# A nanobody against a Pleosporales thioesterase

A phenylalanine at the end of a strand marks one edge of the site, which extends across neighbouring strands to a helix and the loop that follows it. The target was a thioesterase/thiol ester dehydrase-isomerase from Pleosporales, possibly one domain of the protein, and the binder was a nanobody. All structures and outcomes here were computed, and none was measured.

Target sequence: MIPKILSLESVTFEPIKQNPHNARTVFSFEVTQELCNMTGNLHGGAVALIFDMTTSTALMAASSEGFWDTGHVSRTLNCTYLRPAPVGTKVFVENYVVHMGKRLAQTTGVMRLGSPEGKVCYTCEHGKAAVGSASL

Starting nanobody: QVQLQESGGGLVQAGGSLRLSCAASGTTFDIKYDGWYRQAPGKQREWVAGIFNGRLPLYADFVKGRFTISRDNAKNTVFLQMNSLKPEDTAVYYCNRVGKGGSIDSSPWGKGTQVTVSS

Predicted complex (target, then binder):
């Protein structure tokens, strides 16, 4: 399962006036053979699944009681594949909240090769909707 | 100021179970992340499990379904249920919390609780 491969590197919640929901998470994982396509590189589907989970952690770090705390679903998940990540590569996944309103949120993910400052290999824009707050 | 107190460690045979607790004293509100970490002698501290806002648990690969993290908000306590323990799980276990304006690096650490798994 994709969540089992991740190692948490950092969590930050630093509200600012232009983004009171400014949360950031960073994960790392090793590209194993099971995650790869036939050419020995990280499969595009695995990239999408990892981003779906990791960008959601930034959203969860920004949530609170009565605000995005009852569940949420993806509306969009747009991945851009820029560079291959071969088997054995350590990948760093940075995630942050761009916008978080009452019902809709937008998060961004960036994967980098080798280190938190490495070359960007994949990016993601993940739009989410809050669930369960509409009753009453 | 928040103080963290880990408990529940001890000596256990391989295959056994332990339940670790992390109780916080002092006033801390709006906790965004709780984590469990471990450090074996001569090794770096490593992430074991975390829970975001008390609702989304995540685990390191080596856990492989054996551990469960949870948070009891009423008791201001985080737990790590550890099952199917292996000798390589022997370490001092620490908890850590991140609140508003904080990060893992700037947040308080607990004193740790020793877990020893004999083969």
């Amino acid at each position: 399962m994709i969540p089992k491969i991740l190692s948490l590197e950092s969590v930050t919640f630093e509200p600012i006036k232009q983004n009171p929901h400014n949360a950031r998470t960073v994960f790392s994982f090793e590209v194993t053979q099971e995650l790869c396509n036939m050419t020995g590189n990280l499969h595009g589907g695995a990239v999408a699944l990892i981003f779906d989970m990791t960008t959601s952690t930034a959203l969860m770090a920004a949530s609170s009681e009565g605000f995005w705390d009852t569940g949420h679903v993806s509306r969009t998940l747009n991945c851009t594949y820029l560079r291959p990540a071969p088997v054995g590569t350590k990948v760093f996944v940075e995630n942050y909240v761009v916008h978080m309103g009452k019902r809709l949120a937008q998060t961004t993910g960036v994967m980098r090769l080798g280190s938190p400052e490495g070359k960007v290999c994949y990016t993601c824009e993940h739009g989410k909707a809050a669930v369960g707050s509409a009753s009453l | 100021q928040v103080q963290l107190q880990e408990s529940g460690g001890g000596l256990v045979q391989a295959g056994g179970s332990l339940r670790l607790s992390c109780a916080a004293s002092g006033t801390t509100f709006d906790i965004k992340y709780d984590g469990w970490y471990r450090q074996a002698p001569g090794k770096q501290r490593e992430w074991v499990a975390g829970i975001f806002n008390g609702r989304l648990p995540l685990y390191a690969d080596f856990v492989k379904g054996r551990f469960t993290i949870s948070r009891d908000n009423a008791k201001n306590t985080v737990f790590l249920q550890m099952n199917s323990l292996k000798p390589e799980d022997t370490a001092v276990y620490y908890c850590n919390r991140v609140g508003k304006g904080g990060s893992i690096d700037s947040s308080p650490w607990g004193k740790g609780t020793q877990v020893t798994v004999s083969s």

Numbering runs sequentially along each chain and follows no antibody scheme. Each design was built on the best design so far and compared with it.

## CDR1, CDR2 and the target helix

With K32Y+L58V installed, the nanobody was predicted to be an inferior binder. In CDR1, Lys32 had rested against target Phe13 and Ala61 and hydrogen-bonded to the Ser63 backbone; tyrosine kept only Phe13. In CDR2, the shorter Val58 gave up the leucine's contacts with target Phe27 and Met53 and merely grazed Thr57. Either loss could have mattered.

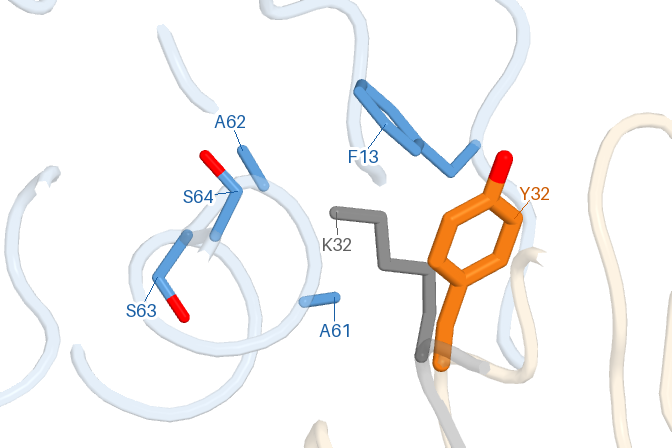
K32Y near target Phe13, Ala61 and Ser63, with the old side chain gray, the new one orange and target residues blue. Dashes in these pictures mark polar contacts in a single prediction; the text goes by what most predictions agree on, which may be fewer bonds.

R55G+G102F probably impaired binding, according to the prediction. Arg55 in CDR2 had lain against target Met60 and Asp69 and bonded to the Asp69 backbone, which glycine had no side chain to reach. In CDR3, Phe102 only brushed target Phe13, losing the backbone hydrogen bond that Gly102 had made to it.

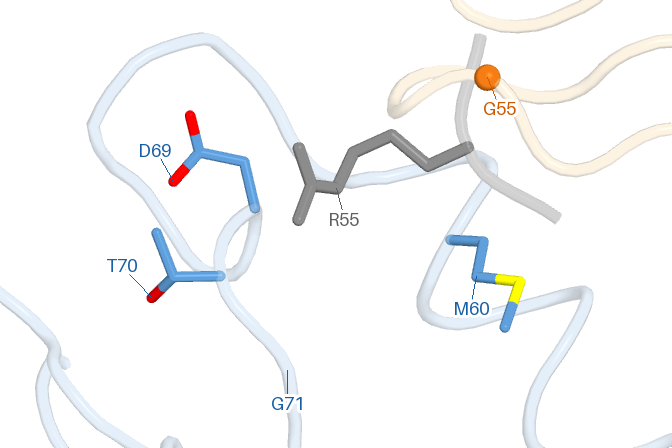
R55G near target Met60, Asp69 and Thr70.

The L58A+S103T variant was predicted to bind worse and was dropped. Thr103 in CDR3 settled against target Thr12, which serine had hardly reached, but Ala58 lost target Phe27 and Met53, and the pose shifted. As with valine, a smaller side chain at 58 may have left this hydrophobic patch poorly covered.

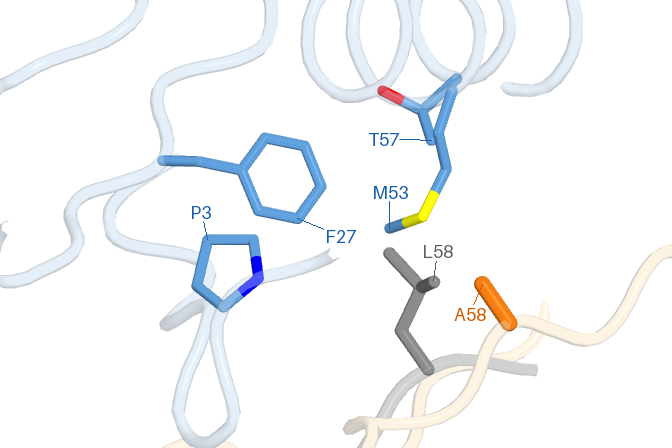
L58A near target Phe27, Met53 and Thr57.

In predicted binding, N53K+R55T+L58A was severely impaired. No reliable pose emerged, so the new contacts were unknown. Besides shortening positions 55 and 58, the swaps removed Asn53 of CDR2, whose amide had bonded to target Ser63 and to the backbone of Met60 and Ser63, where the helix ends.

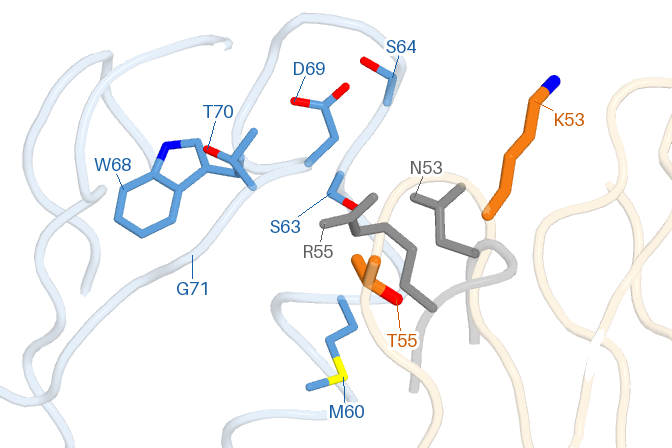
N53K and R55T near target Met60, Ser63 and Asp69.

The computed verdict on L56F+I104P was stabilizing, and both swaps were carried forward. Leu56 in CDR2 had contacted target Thr57 and Met60; the broader phenylalanine ring spanned Met60 and Asp69. Pro104 in CDR3 kept the isoleucine's contact with target Ser10 and added Val11. Nearby, binder Phe52 exchanged target Leu8 and Phe27 for Met60 and Ala61, and Asn53 gained a bond to the Ala61 backbone. A closer fit to the helix may have helped, though neither swap was tested alone.

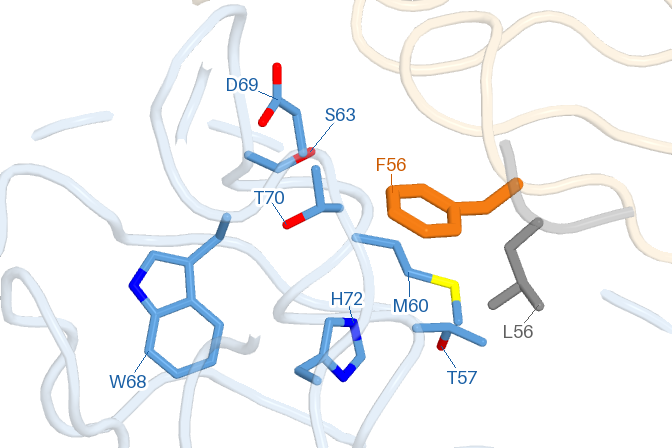
L56F near target Thr57, Met60 and Asp69.

## The hydrophobic patch between strands and helix

With K32R+F52D+R55G installed, the model indicated a far inferior binder and could not place it reliably. Phe52 in CDR2 had bridged target Val11 and Thr25 on the strands and Thr57, Met60 and Ala61 on the helix. Burying a carboxylate there would probably be costly, but the swaps also altered Lys32, which bonded to target Ser63, and removed the side chain that reached Asp69.

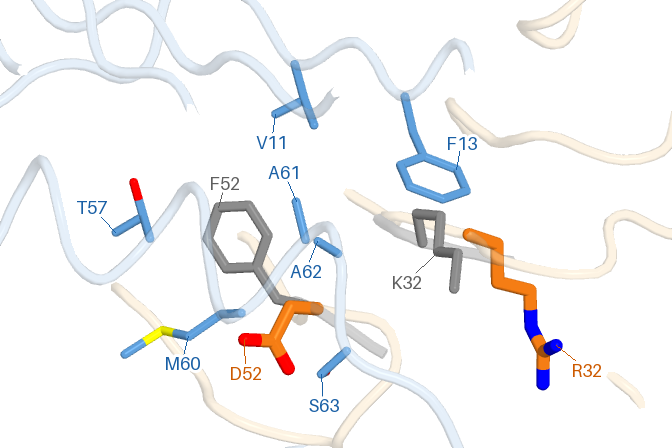
F52D and K32R laid onto the earlier design's pose, near target Val11, Phe13, Met60 and Ser63.

F52W+G101K+S103Y was expected to impair binding. Trp52 retained the phenylalanine's partners except target Thr25. In CDR3, Lys101 lost the glycine's backbone bond to target Phe13, and Tyr103 lost even the serine's slight contacts. The pose shifted and binder Asn53 let go of the target backbone, perhaps because the larger ring displaced CDR2.

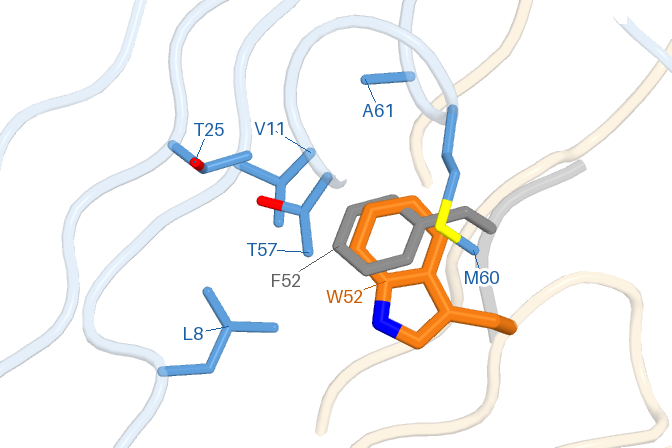
F52W near target Val11, Thr25, Thr57, Met60 and Ala61.

The F52D+V98I variant was discarded, with much poorer predicted binding and no dependable pose. Val98 in CDR3 had only skimmed target Val11, and isoleucine was a conservative replacement. Suspicion therefore fell again on Asp52, a small charged group where an aromatic ring had covered a largely nonpolar surface.

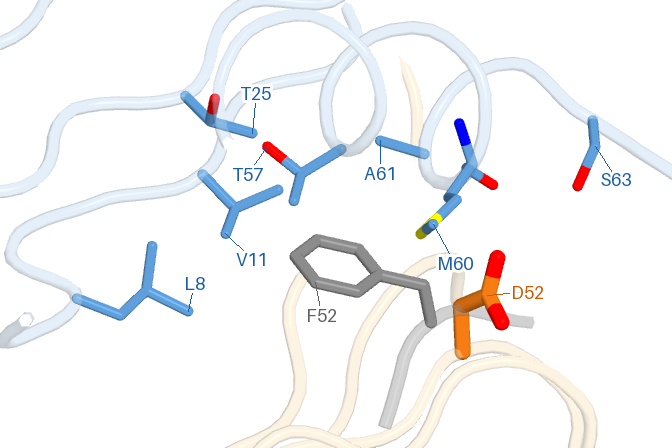
F52D laid onto the earlier design's pose, near target Val11, Thr57, Met60 and Ala61.

## CDR3 and the strand leading to target Phe13

Predicted binding improved with I31T+G101F+P104T, and all three swaps were retained. Position 31 in CDR1 made no lasting contact before or after. Phe101 traded the glycine's backbone bond to target Phe13 for a light touch on Pro15, and Thr104 lost the proline's contacts with Ser10 and Val11. Binder Lys32 gained target Ala62 and Phe52 regained Leu8, while Lys100 loosened from Phe13 and Pro15. These contacts did not readily explain the improvement.

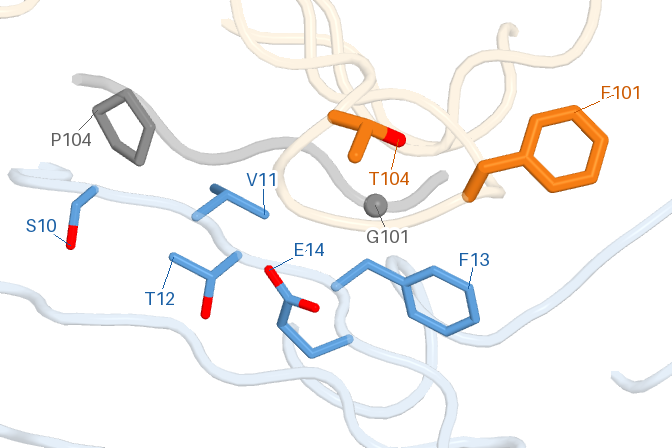
G101F and P104T near target Ser10, Val11 and Phe13.

L58I+K100R+S106G was computed to stabilize binding and became the best design so far. Leu58 had by now only grazed target Phe27 and Thr57, whereas isoleucine, equal in size but branched differently, sat against Phe27. In CDR3, Arg100 was as marginal as the lysine, and position 106 remained without steady contact.

Other changes lay away from the swaps. Binder Arg55 replaced its backbone bond to target Asp69 with a salt bridge, and Phe101 settled onto Glu14 and Pro15. In this design, binder Ser103 and Thr104 also hydrogen-bonded to the target Val11 backbone. The gain could not be assigned to any single swap.

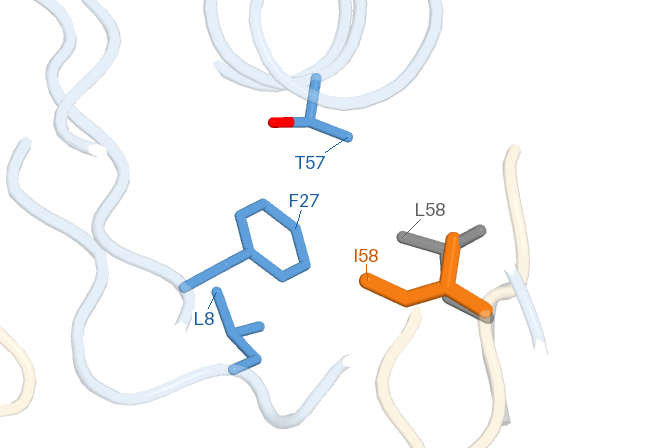
L58I near target Leu8, Phe27 and Thr57.

With R55H+F101P+T104V installed, the prediction was for a far inferior binder in a different pose. His55 lost the salt bridge to target Asp69 and met Pro3 instead, while Pro101 left Glu14 and Pro15 for Val11. Val104, similar to threonine in shape but lacking its hydroxyl, lost the bonds to target Val11. Both CDR2 and CDR3 had thus given up polar anchors.

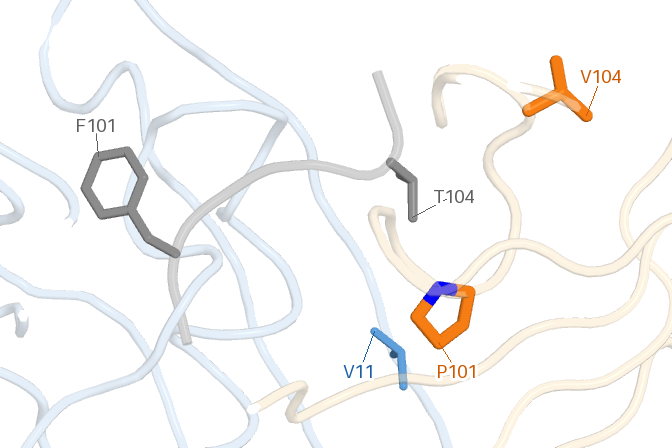
F101P and T104V near target Val11, with the old binder laid onto the new pose.

## Polar contacts around the hydrophobic patch

N53Y+R55L+S103G probably impaired binding severely, and the model gave no trustworthy pose. Tyrosine was unlikely to reproduce the compact bonding of Asn53 at the end of the target helix. Leucine could not pair with target Asp69, and glycine lacked the hydroxyl that Ser103 had offered to Val11 and Thr12.

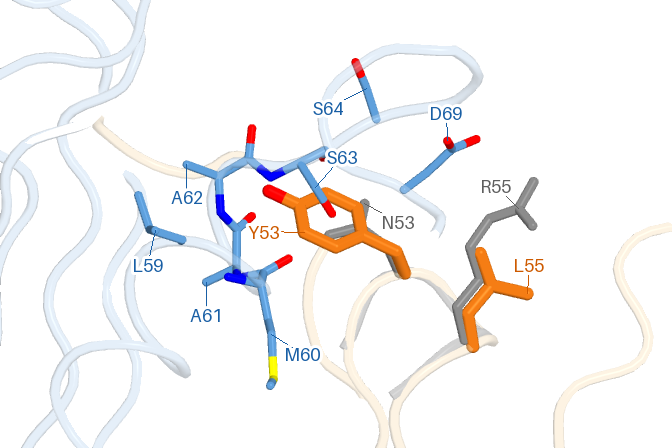
N53Y and R55L laid onto the earlier design's pose, near target Met60, Ala61, Ser63 and Asp69.

The F101P+G102D variant was set aside, being predicted to bind much worse. Pro101 only brushed target Phe13 and Glu14, where phenylalanine had covered Glu14 and Pro15. Asp102 lost the backbone bond to Phe13, and the unchanged binder Ser103 detached from Val11 and Thr12. This stretch of CDR3 may have needed a backbone shape that glycine at 102 allowed and proline at 101 hindered.

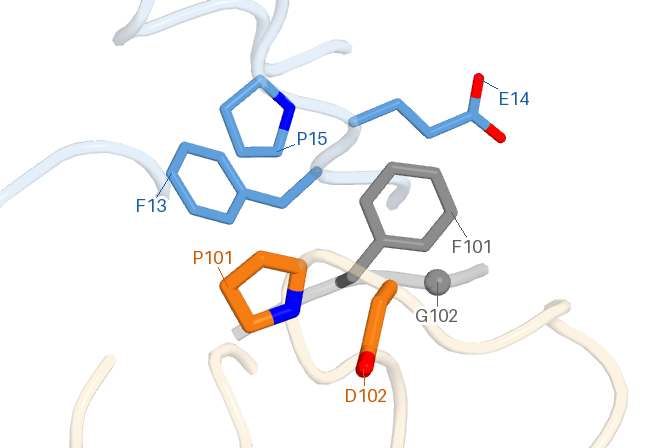
F101P and G102D near target Phe13, Glu14 and Pro15.

Modelled binding was also greatly impaired for N53S+V98D. Ser53 preserved the asparagine's hydrogen bonds except that to the target Ala61 backbone. Asp98, however, barely reached target Val11, against which valine had by then been resting, and binder Phe101 and Gly102 lost their hold on the target's Phe13–Pro15 stretch. A charge beside nonpolar Val11 may have unsettled CDR3, although the serine could have contributed.

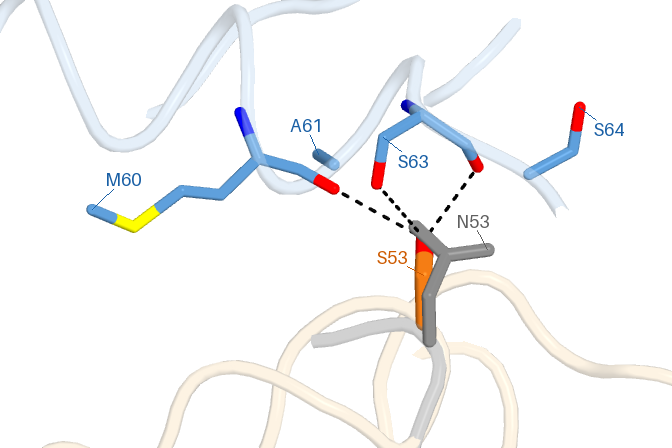
N53S near target Met60, Ala61 and Ser63.

## The surface around target Leu8 and Val11

The computed verdict on Y33H+S103D was strongly destabilizing, with no credible pose. Tyr33 in CDR1 had covered target Leu8 and Val11, a surface probably less suited to the smaller, more polar histidine. Aspartate at 103 could not normally donate a side-chain hydrogen bond to the target Val11 backbone as serine could.

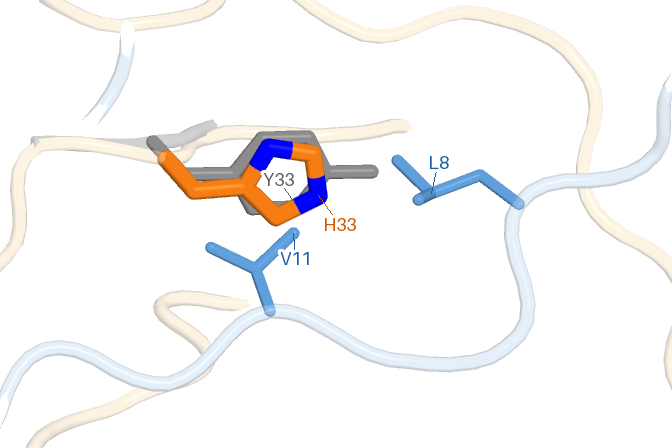
Y33H laid onto the earlier design's pose, near target Leu8 and Val11.

## The interface as a whole

The best design overall differed from the start by I31T+L56F+L58I+K100R+G101F+I104T+S106G. It was predicted to bind far better than the starting nanobody, and its interface was modelled with confidence.

Final nanobody: QVQLQESGGGLVQAGGSLRLSCAASGTTFDTKYDGWYRQAPGKQREWVAGIFNGRFPIYADFVKGRFTISRDNAKNTVFLQMNSLKPEDTAVYYCNRVGRFGSTDGSPWGKGTQVTVSS

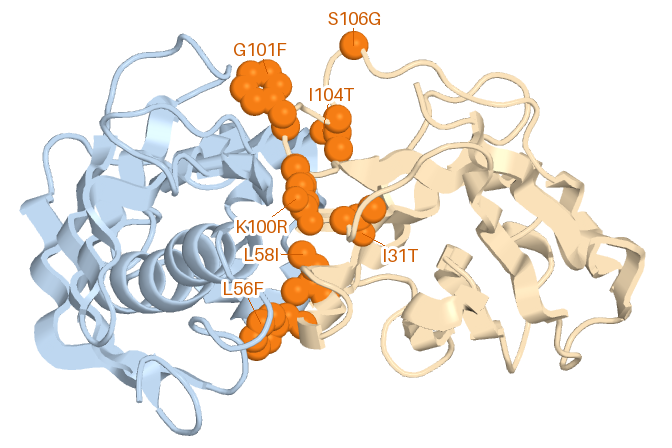
The final complex, with the target pale blue, the binder pale orange and side chains that differ from the start as orange spheres.

Because swaps always came in groups, the preference at each position was an inference. The predictions favored a hydrophobic center, with binder Phe52 bridging the target's strands and helix and Phe56 over Met60. Binder Tyr33, framework Trp47 and Val98 covered target Leu8 and Val11, and a full-sized aliphatic residue at 58 met Phe27.

Around that center, the predictions favored polar groups with specific partners: binder Lys32 and Asn53 for the backbone at the end of the target helix, and Arg55 for Asp69. In CDR3, they favored an aromatic ring at 101 against target Glu14 and Pro15, glycine at 102 to bond with the Phe13 backbone, and small hydroxyl-bearing residues at 103 and 104 along Val11 and Thr12.

The predictions disfavored designs carrying aspartate at binder positions 52, 98, 102 or 103, proline at 101, a smaller side chain at 58, or any of the replacements tried for Asn53 and Arg55.